Nanobody variants against a nucleotidyltransferase domain-containing protein

The target is a nucleotidyltransferase domain-containing protein from Azospirillaceae.

Target sequence: MSWAPDHLPPVTVAARARRREAVVASLREALAHRRPAGVREVVLFGSWARGTFDGRSDIDLLVVTDDDGIAFDVRGLPDAERIDAVVIPAARLAGFLANGHTFYRTAVADGVRIYPSAPHLRGPV

Starting nanobody, numbered sequentially: QVQLQESGGGLVQPGGSLRLSCAASGSISSKTFAGWYRQPPGKQREWVATIINEDMILYADSVKGRFAISRDNAKNTVYLQMNDLKPEDTAVYYCNAVNLITSSWGQGTQVTVSS

The predicted pose of the binder on its target:
């Protein structure tokens, strides 16, 4: 196997992919069961979304809510002690995206939706 | 820099449908976020819908279930399908296209829902 500057060994890539897959599946299941009130979507972002995390990396969640003041409680979720949740109402997120806020643009560009799990593309209309 | 032009607005009866189009002068990639906003008469501009990708679409509560945002990257166009239109949907509708660096806005298209 050849080694390139931005290329990881196949074993390391596979191990991260498996661990990422397991953590994502666990979070999806927990959130689907909890159905947190006032939460529209939960999006995994950052190094865990990209697959570039290490043993010290926080699990970054963007929690999109219906309105201001909706709390998101990480207790009881898998890997809760590693979770860093950013809570934002949908309208405010849309505004930050439209107005060039780098953090939110980067978060959603890398993001993987983990709640709700149902595909949204196939509607009756 | 992308220039955006909305079209498809007009006068429609309550319960009717319209499809708005937002044509871009430059390339819109799958990594471009797009949105629709509206400004009702005498009110501030308010968010309607945002499409980030096929799996991440957000709607304002007032339009959820009635409006559908979509895009066709081959045509550099973003759409807003508006069904079951109500008088409170009357507004100038603006589209917005965003990448990590820039944000572009259209000039707007008038939608009037009147009995």

All structures and changes in binding described here are computed, not measured.

1. I52D+D55E+I57S+V98F is predicted to impair binding greatly relative to the starting design, which remains the running best. The nanobody adopts another pose: CDR2 residue 52 leaves target Leu97 and Val108, residue 55 loses its backbone hydrogen bond to target Arg113, and CDR3 residue 98 moves from target Leu97, Ala98 and Arg105 to Asp68 and Pro89.

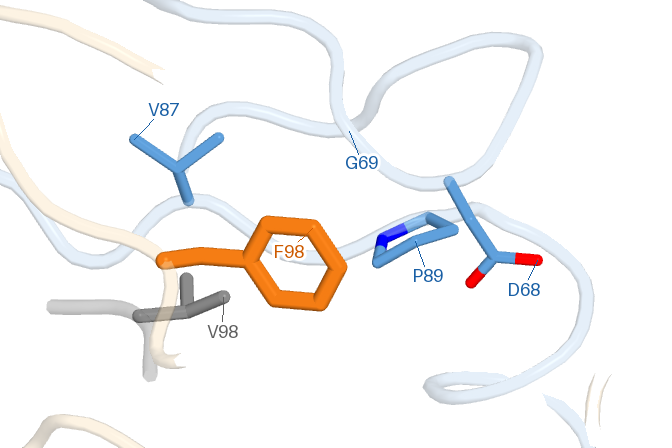
V98F near target Asp68 and Pro89, with the old binder overlaid on the new pose (old side chain gray, new orange, target residues blue). In every panel, a dashed line is a polar contact in that particular model; the description keeps to bonds found in a majority of the models.

2. With F33K+D55Q, predicted binding is much weaker, and no reliable pose emerges. Phe33 in CDR1 lies against target Leu97, Arg105, Val108 and Ala109, a largely nonpolar patch whose one charge is positive, so lysine is plausibly a poor fit. The swap at 55 may also contribute.

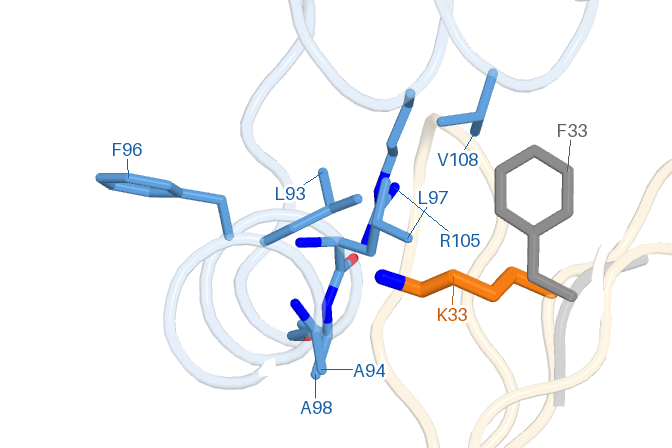
F33K overlaid on the earlier pose, near target Leu97, Arg105 and Val108.

3. L58E+Y59N+I101M is predicted to bind far more weakly, with its placement uncertain. In the running best, CDR2 residue Leu58 rests on target Val64, and the Tyr59 backbone hydrogen-bonds to target Arg40. Burying a carboxylate against valine is one likely cost.

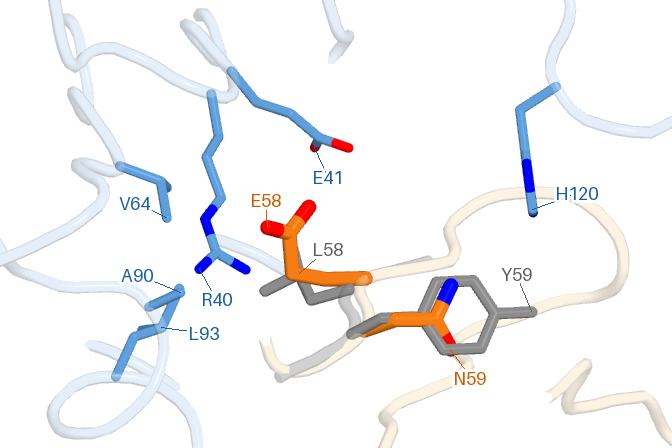
L58E+Y59N overlaid on the earlier pose, near target Arg40, Val64 and Ala90.

4. D55Y+L58K is predicted to impair binding severely and yields no dependable complex. Lysine puts a positive charge at the nonpolar contact with target Val64, near Arg40, while tyrosine removes an acid beside target Arg113. Either could be responsible.

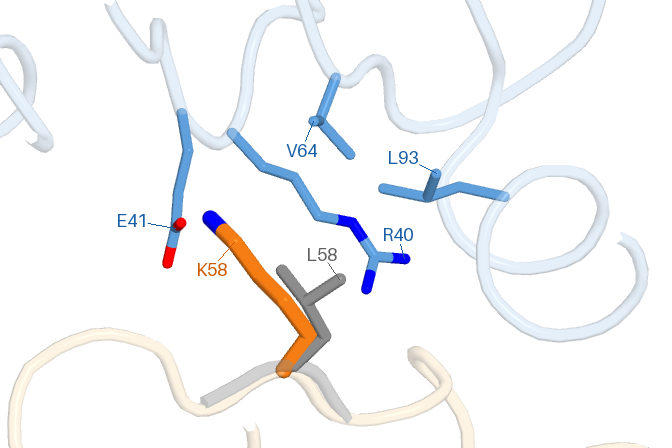
L58K overlaid on the earlier pose, near target Arg40 and Val64.

5. Predicted binding is much weaker for I52D+L100W+T102G. The nanobody docks differently, and CDR3 residue 100 exchanges target Arg105 for Val74 and Ala85. As in variant 1, Asp52 sits by target Phe96, suggesting that the Leu97/Val108 patch does not accommodate its charge.

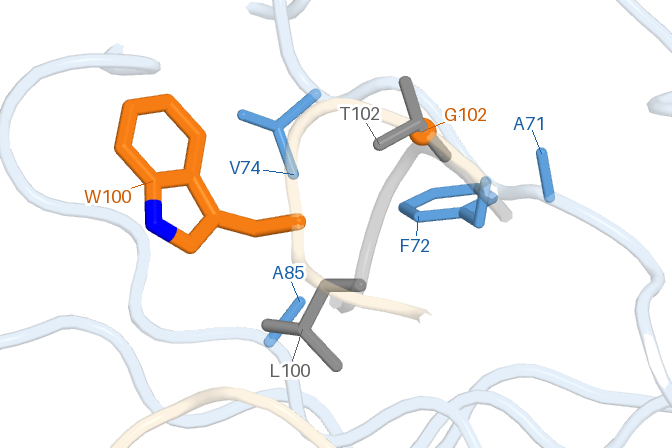
L100W+T102G near target Phe72, Val74 and Ala85, with the old binder overlaid on the new pose.

6. F33A+Y59G is predicted to improve binding and becomes the running best. Ala33 only grazes target Leu97, while Gly59 retains the backbone hydrogen bond to target Arg40. Binder Asn53 gains a hydrogen bond to the target Val108 backbone, binder Met56 reaches target Glu41 and Val64, and binder Asp61 is no longer close to the like-charged target Asp66. Removing the two rings may let CDR2 settle more favorably.

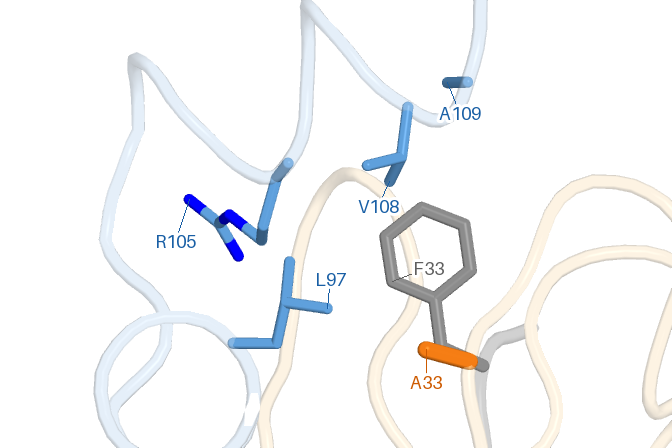
F33A beside target Leu97, Arg105, Val108 and Ala109.

7. N53A+L58N+I101N+S103R is predicted to bind much more weakly, and the complex is poorly defined. Alanine cannot reproduce the Asn53 hydrogen bond, and Asn58 is polar where leucine meets target Val64 and Ala90. Arginine also displaces Ser103, a hydrogen-bond donor to the target Ala98 backbone.

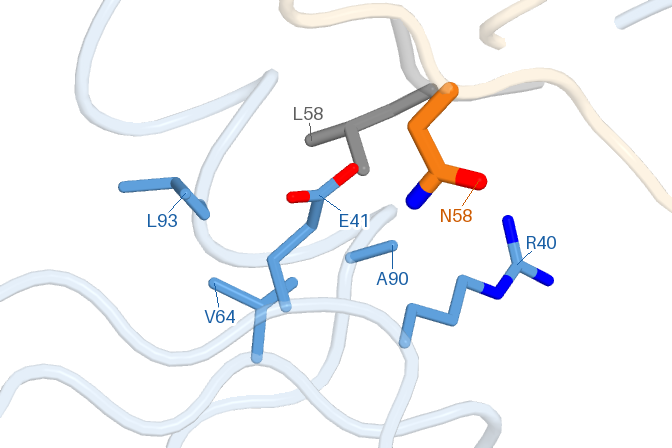
L58N overlaid on the earlier pose, near target Val64, Ala90 and Leu93.

8. For T50D+L58I+N99P, predicted binding is far weaker, again without a trustworthy pose. Proline constrains CDR3 where the Asn99 backbone bonds to target Arg105, and Asp50 brings charge toward target Ala94. With these alongside, the conservative L58I cannot be judged.

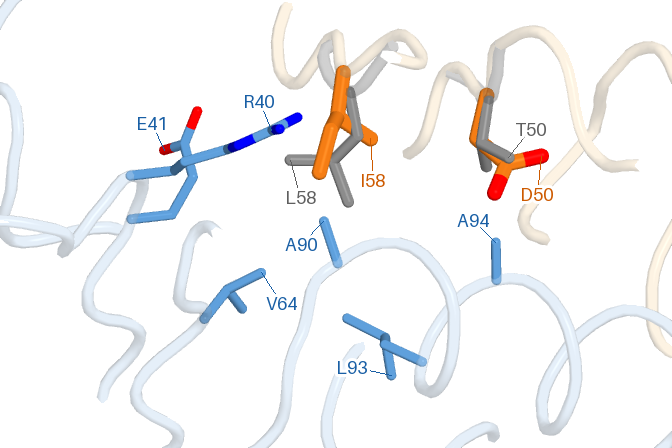
L58I+T50D overlaid on the earlier pose, near target Val64, Ala90 and Ala94.

9. I57F+V98H+N99E+S103Q is predicted to impair binding. His98 touches target Gly100 in place of Leu97, Ala98 and Arg105, and binder residues 99 and 103 lose their hydrogen bonds, so CDR3 appears to loosen. Phe57 meets target His120 and Leu121, but binder Asp55 loses its bond to target Arg113.

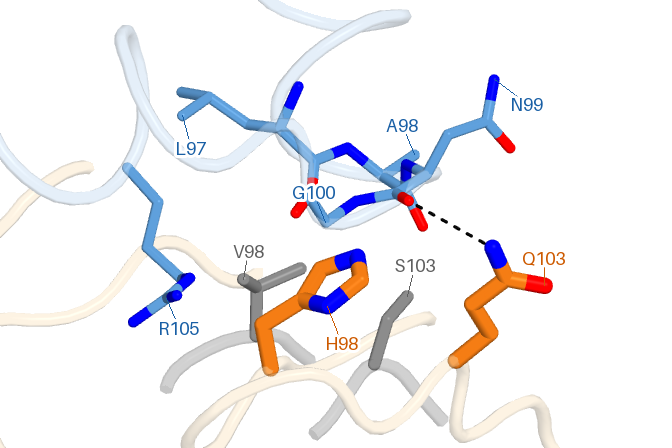
V98H+S103Q beside target Leu97, Ala98, Gly100 and Arg105.

10. G59E+L100K+I101N leaves predicted binding essentially unchanged and is not carried forward. Glu59 and Lys100 keep their backbone bonds to target Arg40 and Arg105, which may explain the tolerance for different side chains. Residue 101 loses its bond to target Arg105, and some packing on target Val64, Ala109 and Val125 disappears, with little net effect.

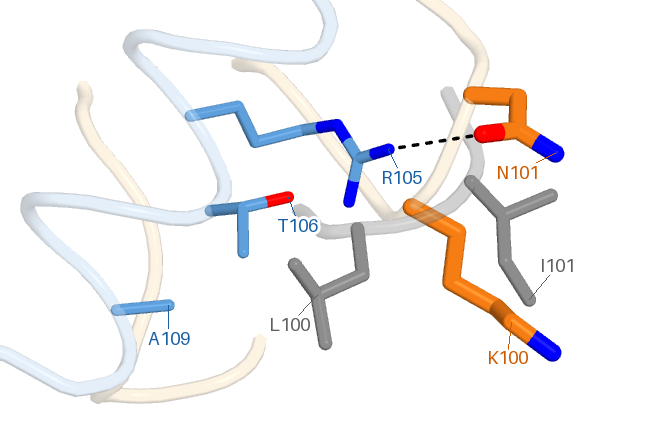
L100K+I101N beside target Arg105, Thr106 and Ala109.

11. D55E+N96K is predicted to bind far more weakly. The longer Glu55 lies on target Leu121, giving up Arg113 and Pro119. Lys96 in CDR3 still contacts target Ala98, but framework Tyr37 loses its hydrogen bond to the target Ala94 backbone, and binder Met56 and Leu58 leave target Val64. The larger side chains may push the interface out of register.

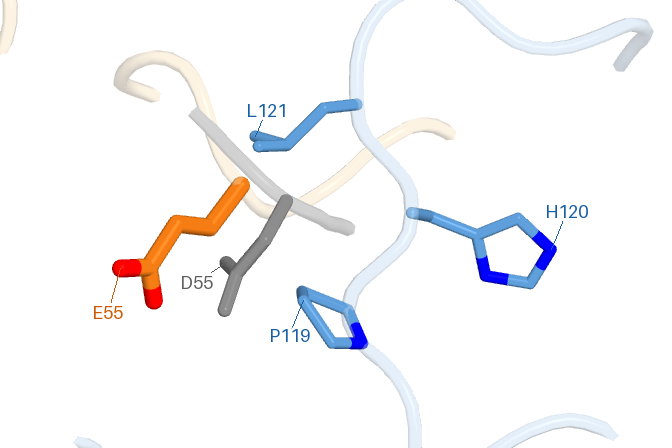
D55E beside target Pro119, His120 and Leu121.

12. Predicted binding is stronger with K31F+T32N+S103W, the new running best. Trp103 trades the serine hydrogen bond for broad packing on target Asn99, Gly100 and Arg105, and framework Trp105 now bonds to the target Ala98 backbone. In CDR1, Asn32 gains contact with target Ala109, whereas Phe31 has no lasting partner. The indole is a plausible contributor, though it is not tested alone.

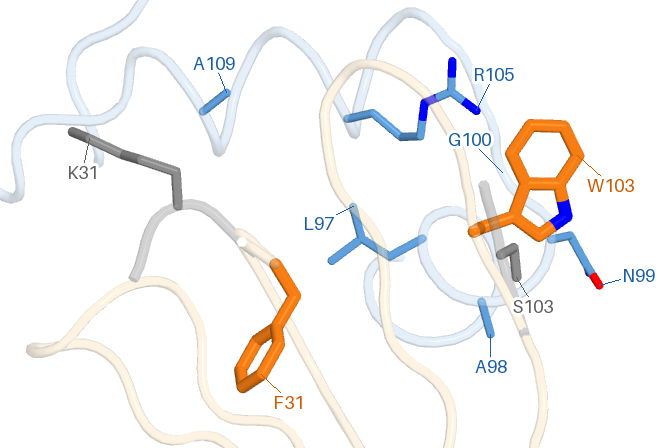
S103W+K31F with target Asn99, Gly100, Arg105 and Ala109.

13. I52L+N53S+N96Y is predicted to impair binding substantially. Leu52 keeps target Val108 but loses Leu97, and the shorter Ser53 no longer reaches the Val108 backbone. Tyr96 packs against target Leu97 and Ala98 but lacks the asparagine's hydrogen bond to the Ala98 backbone. Close fit seems to matter more here than added bulk.

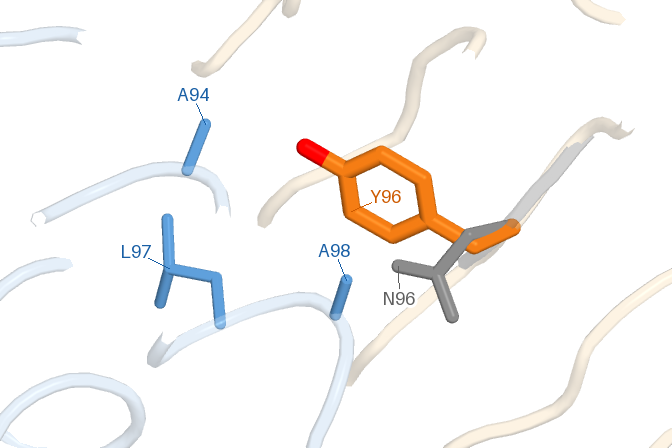
N96Y beside target Ala94, Leu97 and Ala98.

14. With I57S+I101T, predicted binding is about the same, and the running best stands. Ser57 gives up the isoleucine's packing on target His120 and Val125, and residue 101 only brushes target Arg105 before and after. Both side chains appear peripheral.

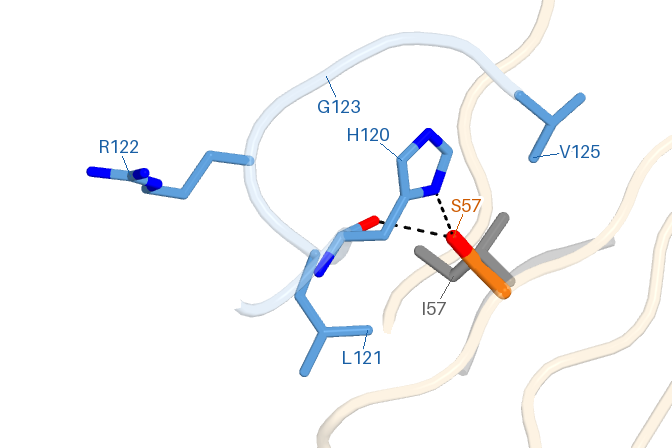
I57S beside target His120, Leu121 and Val125.

15. A34L+N53K+I57L+L100V is predicted to bind more tightly and becomes the running best. Where Asn53 bonds only to target Val108, Lys53 reaches the backbone of Val108, Ala109 and Gly111. Carbonyls exposed at a helix end suit an ammonium group, making this the likeliest source of the gain, although no variant isolates it. Leu34 has no persistent target contact, Leu57 touches only lightly, and Val100 keeps the backbone bond to target Arg105 while shedding packing on Thr106 and Ala109.

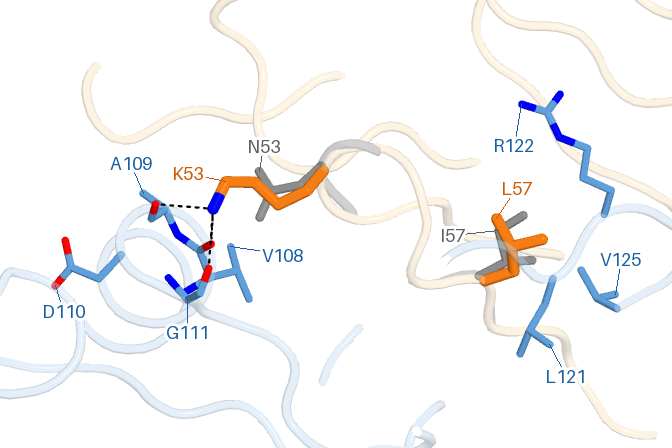
I57L+N53K with target Val108, Ala109, Gly111, Leu121 and Val125.

16. K53M+L57Q+N99Q is predicted to impair binding sharply. Met53 is similar in length to lysine but lacks its amine, and packing on target Gly111 replaces the hydrogen bonds. Gln99 keeps the backbone bond to target Arg105, and Gln57 rests on target Val125, which framework Ala49 leaves. The pattern points mainly to position 53.

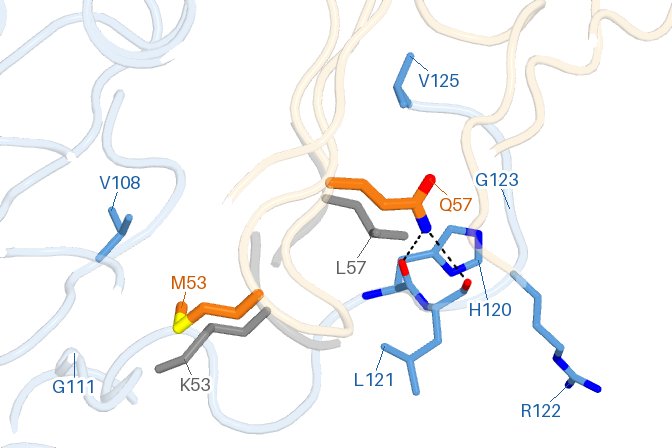
L57Q+K53M with target Val108, Gly111 and Val125.

17. Predicted binding is much weaker for D55E+V98P, which cannot be placed with confidence. In the running best, Asp55 forms a salt bridge with target Arg113, and Val98 lies against target Leu97 and Arg105. The longer acid may misalign the bridge, and proline may distort CDR3.

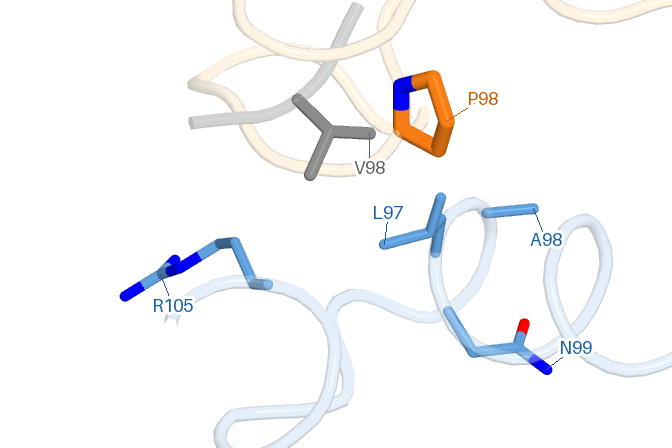
V98P beside target Leu97, Ala98 and Arg105.

18. I52E+G59P+T102S+W103L is predicted to bind far more weakly and has no well-defined pose. Glu52 brings charge to target Leu97 and Val108, Pro59 restricts the backbone that bonds to target Arg40, and Leu103 offers less surface than tryptophan. Their separate effects are unresolved.

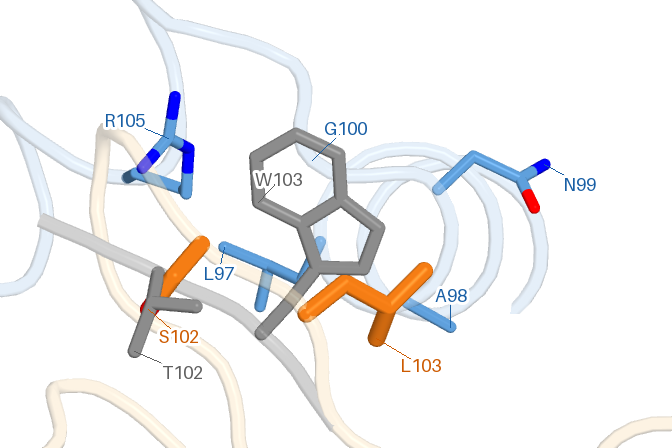
W103L+T102S overlaid on the earlier pose, near target Asn99, Gly100 and Arg105.

Variant 15 is the best design overall. It carries K31F+T32N+F33A+A34L+N53K+I57L+Y59G+L100V+S103W, has a confidently modelled interface, and is predicted to bind far more tightly than the start.

Final nanobody: QVQLQESGGGLVQPGGSLRLSCAASGSISSFNALGWYRQPPGKQREWVATIIKEDMLLGADSVKGRFAISRDNAKNTVYLQMNDLKPEDTAVYYCNAVNVITWSWGQGTQVTVSS

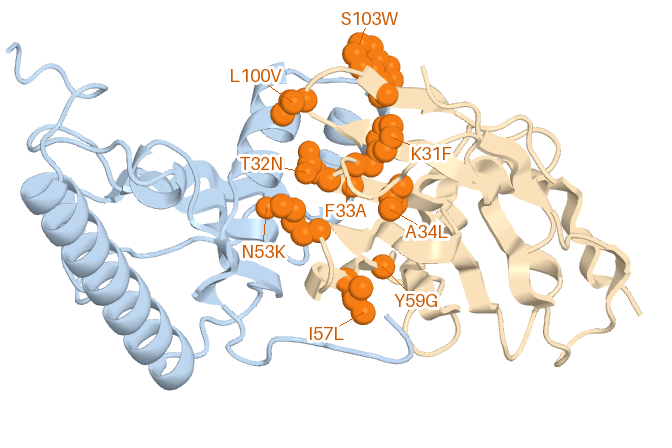
The final complex, with the target pale blue, the binder pale orange and side chains that differ from the start as orange spheres.

The predictions favor nonpolar packing on the target's helices, bordered by well-placed polar contacts. Binder Ile52 and Val98 cover target Leu97, Val108 and Arg105, while Met56 and Leu58 cover target Val64. The framework contributes Tyr37 and Trp47 against the helix bearing target Ala90 and Ala94, and Asp61 in a salt bridge with target Arg40. Also favored are lysine at binder position 53 for the helix-end carbonyls, a short acid at 55 for target Arg113, a compact asparagine at 96, and a broad aromatic at 103. Small side chains suffice at 33 and 59, and positions 57, 100 and 101 tolerate some variation.

The predictions disfavor charge at binder positions 52 and 58, longer side chains at 55, 96 and 98, and loss of the amine at 53. They also disfavor proline at 59, 98 or 99, at or beside the backbone bonds to target Arg40 and Arg105. Because every variant combines swaps, these preferences are inferences.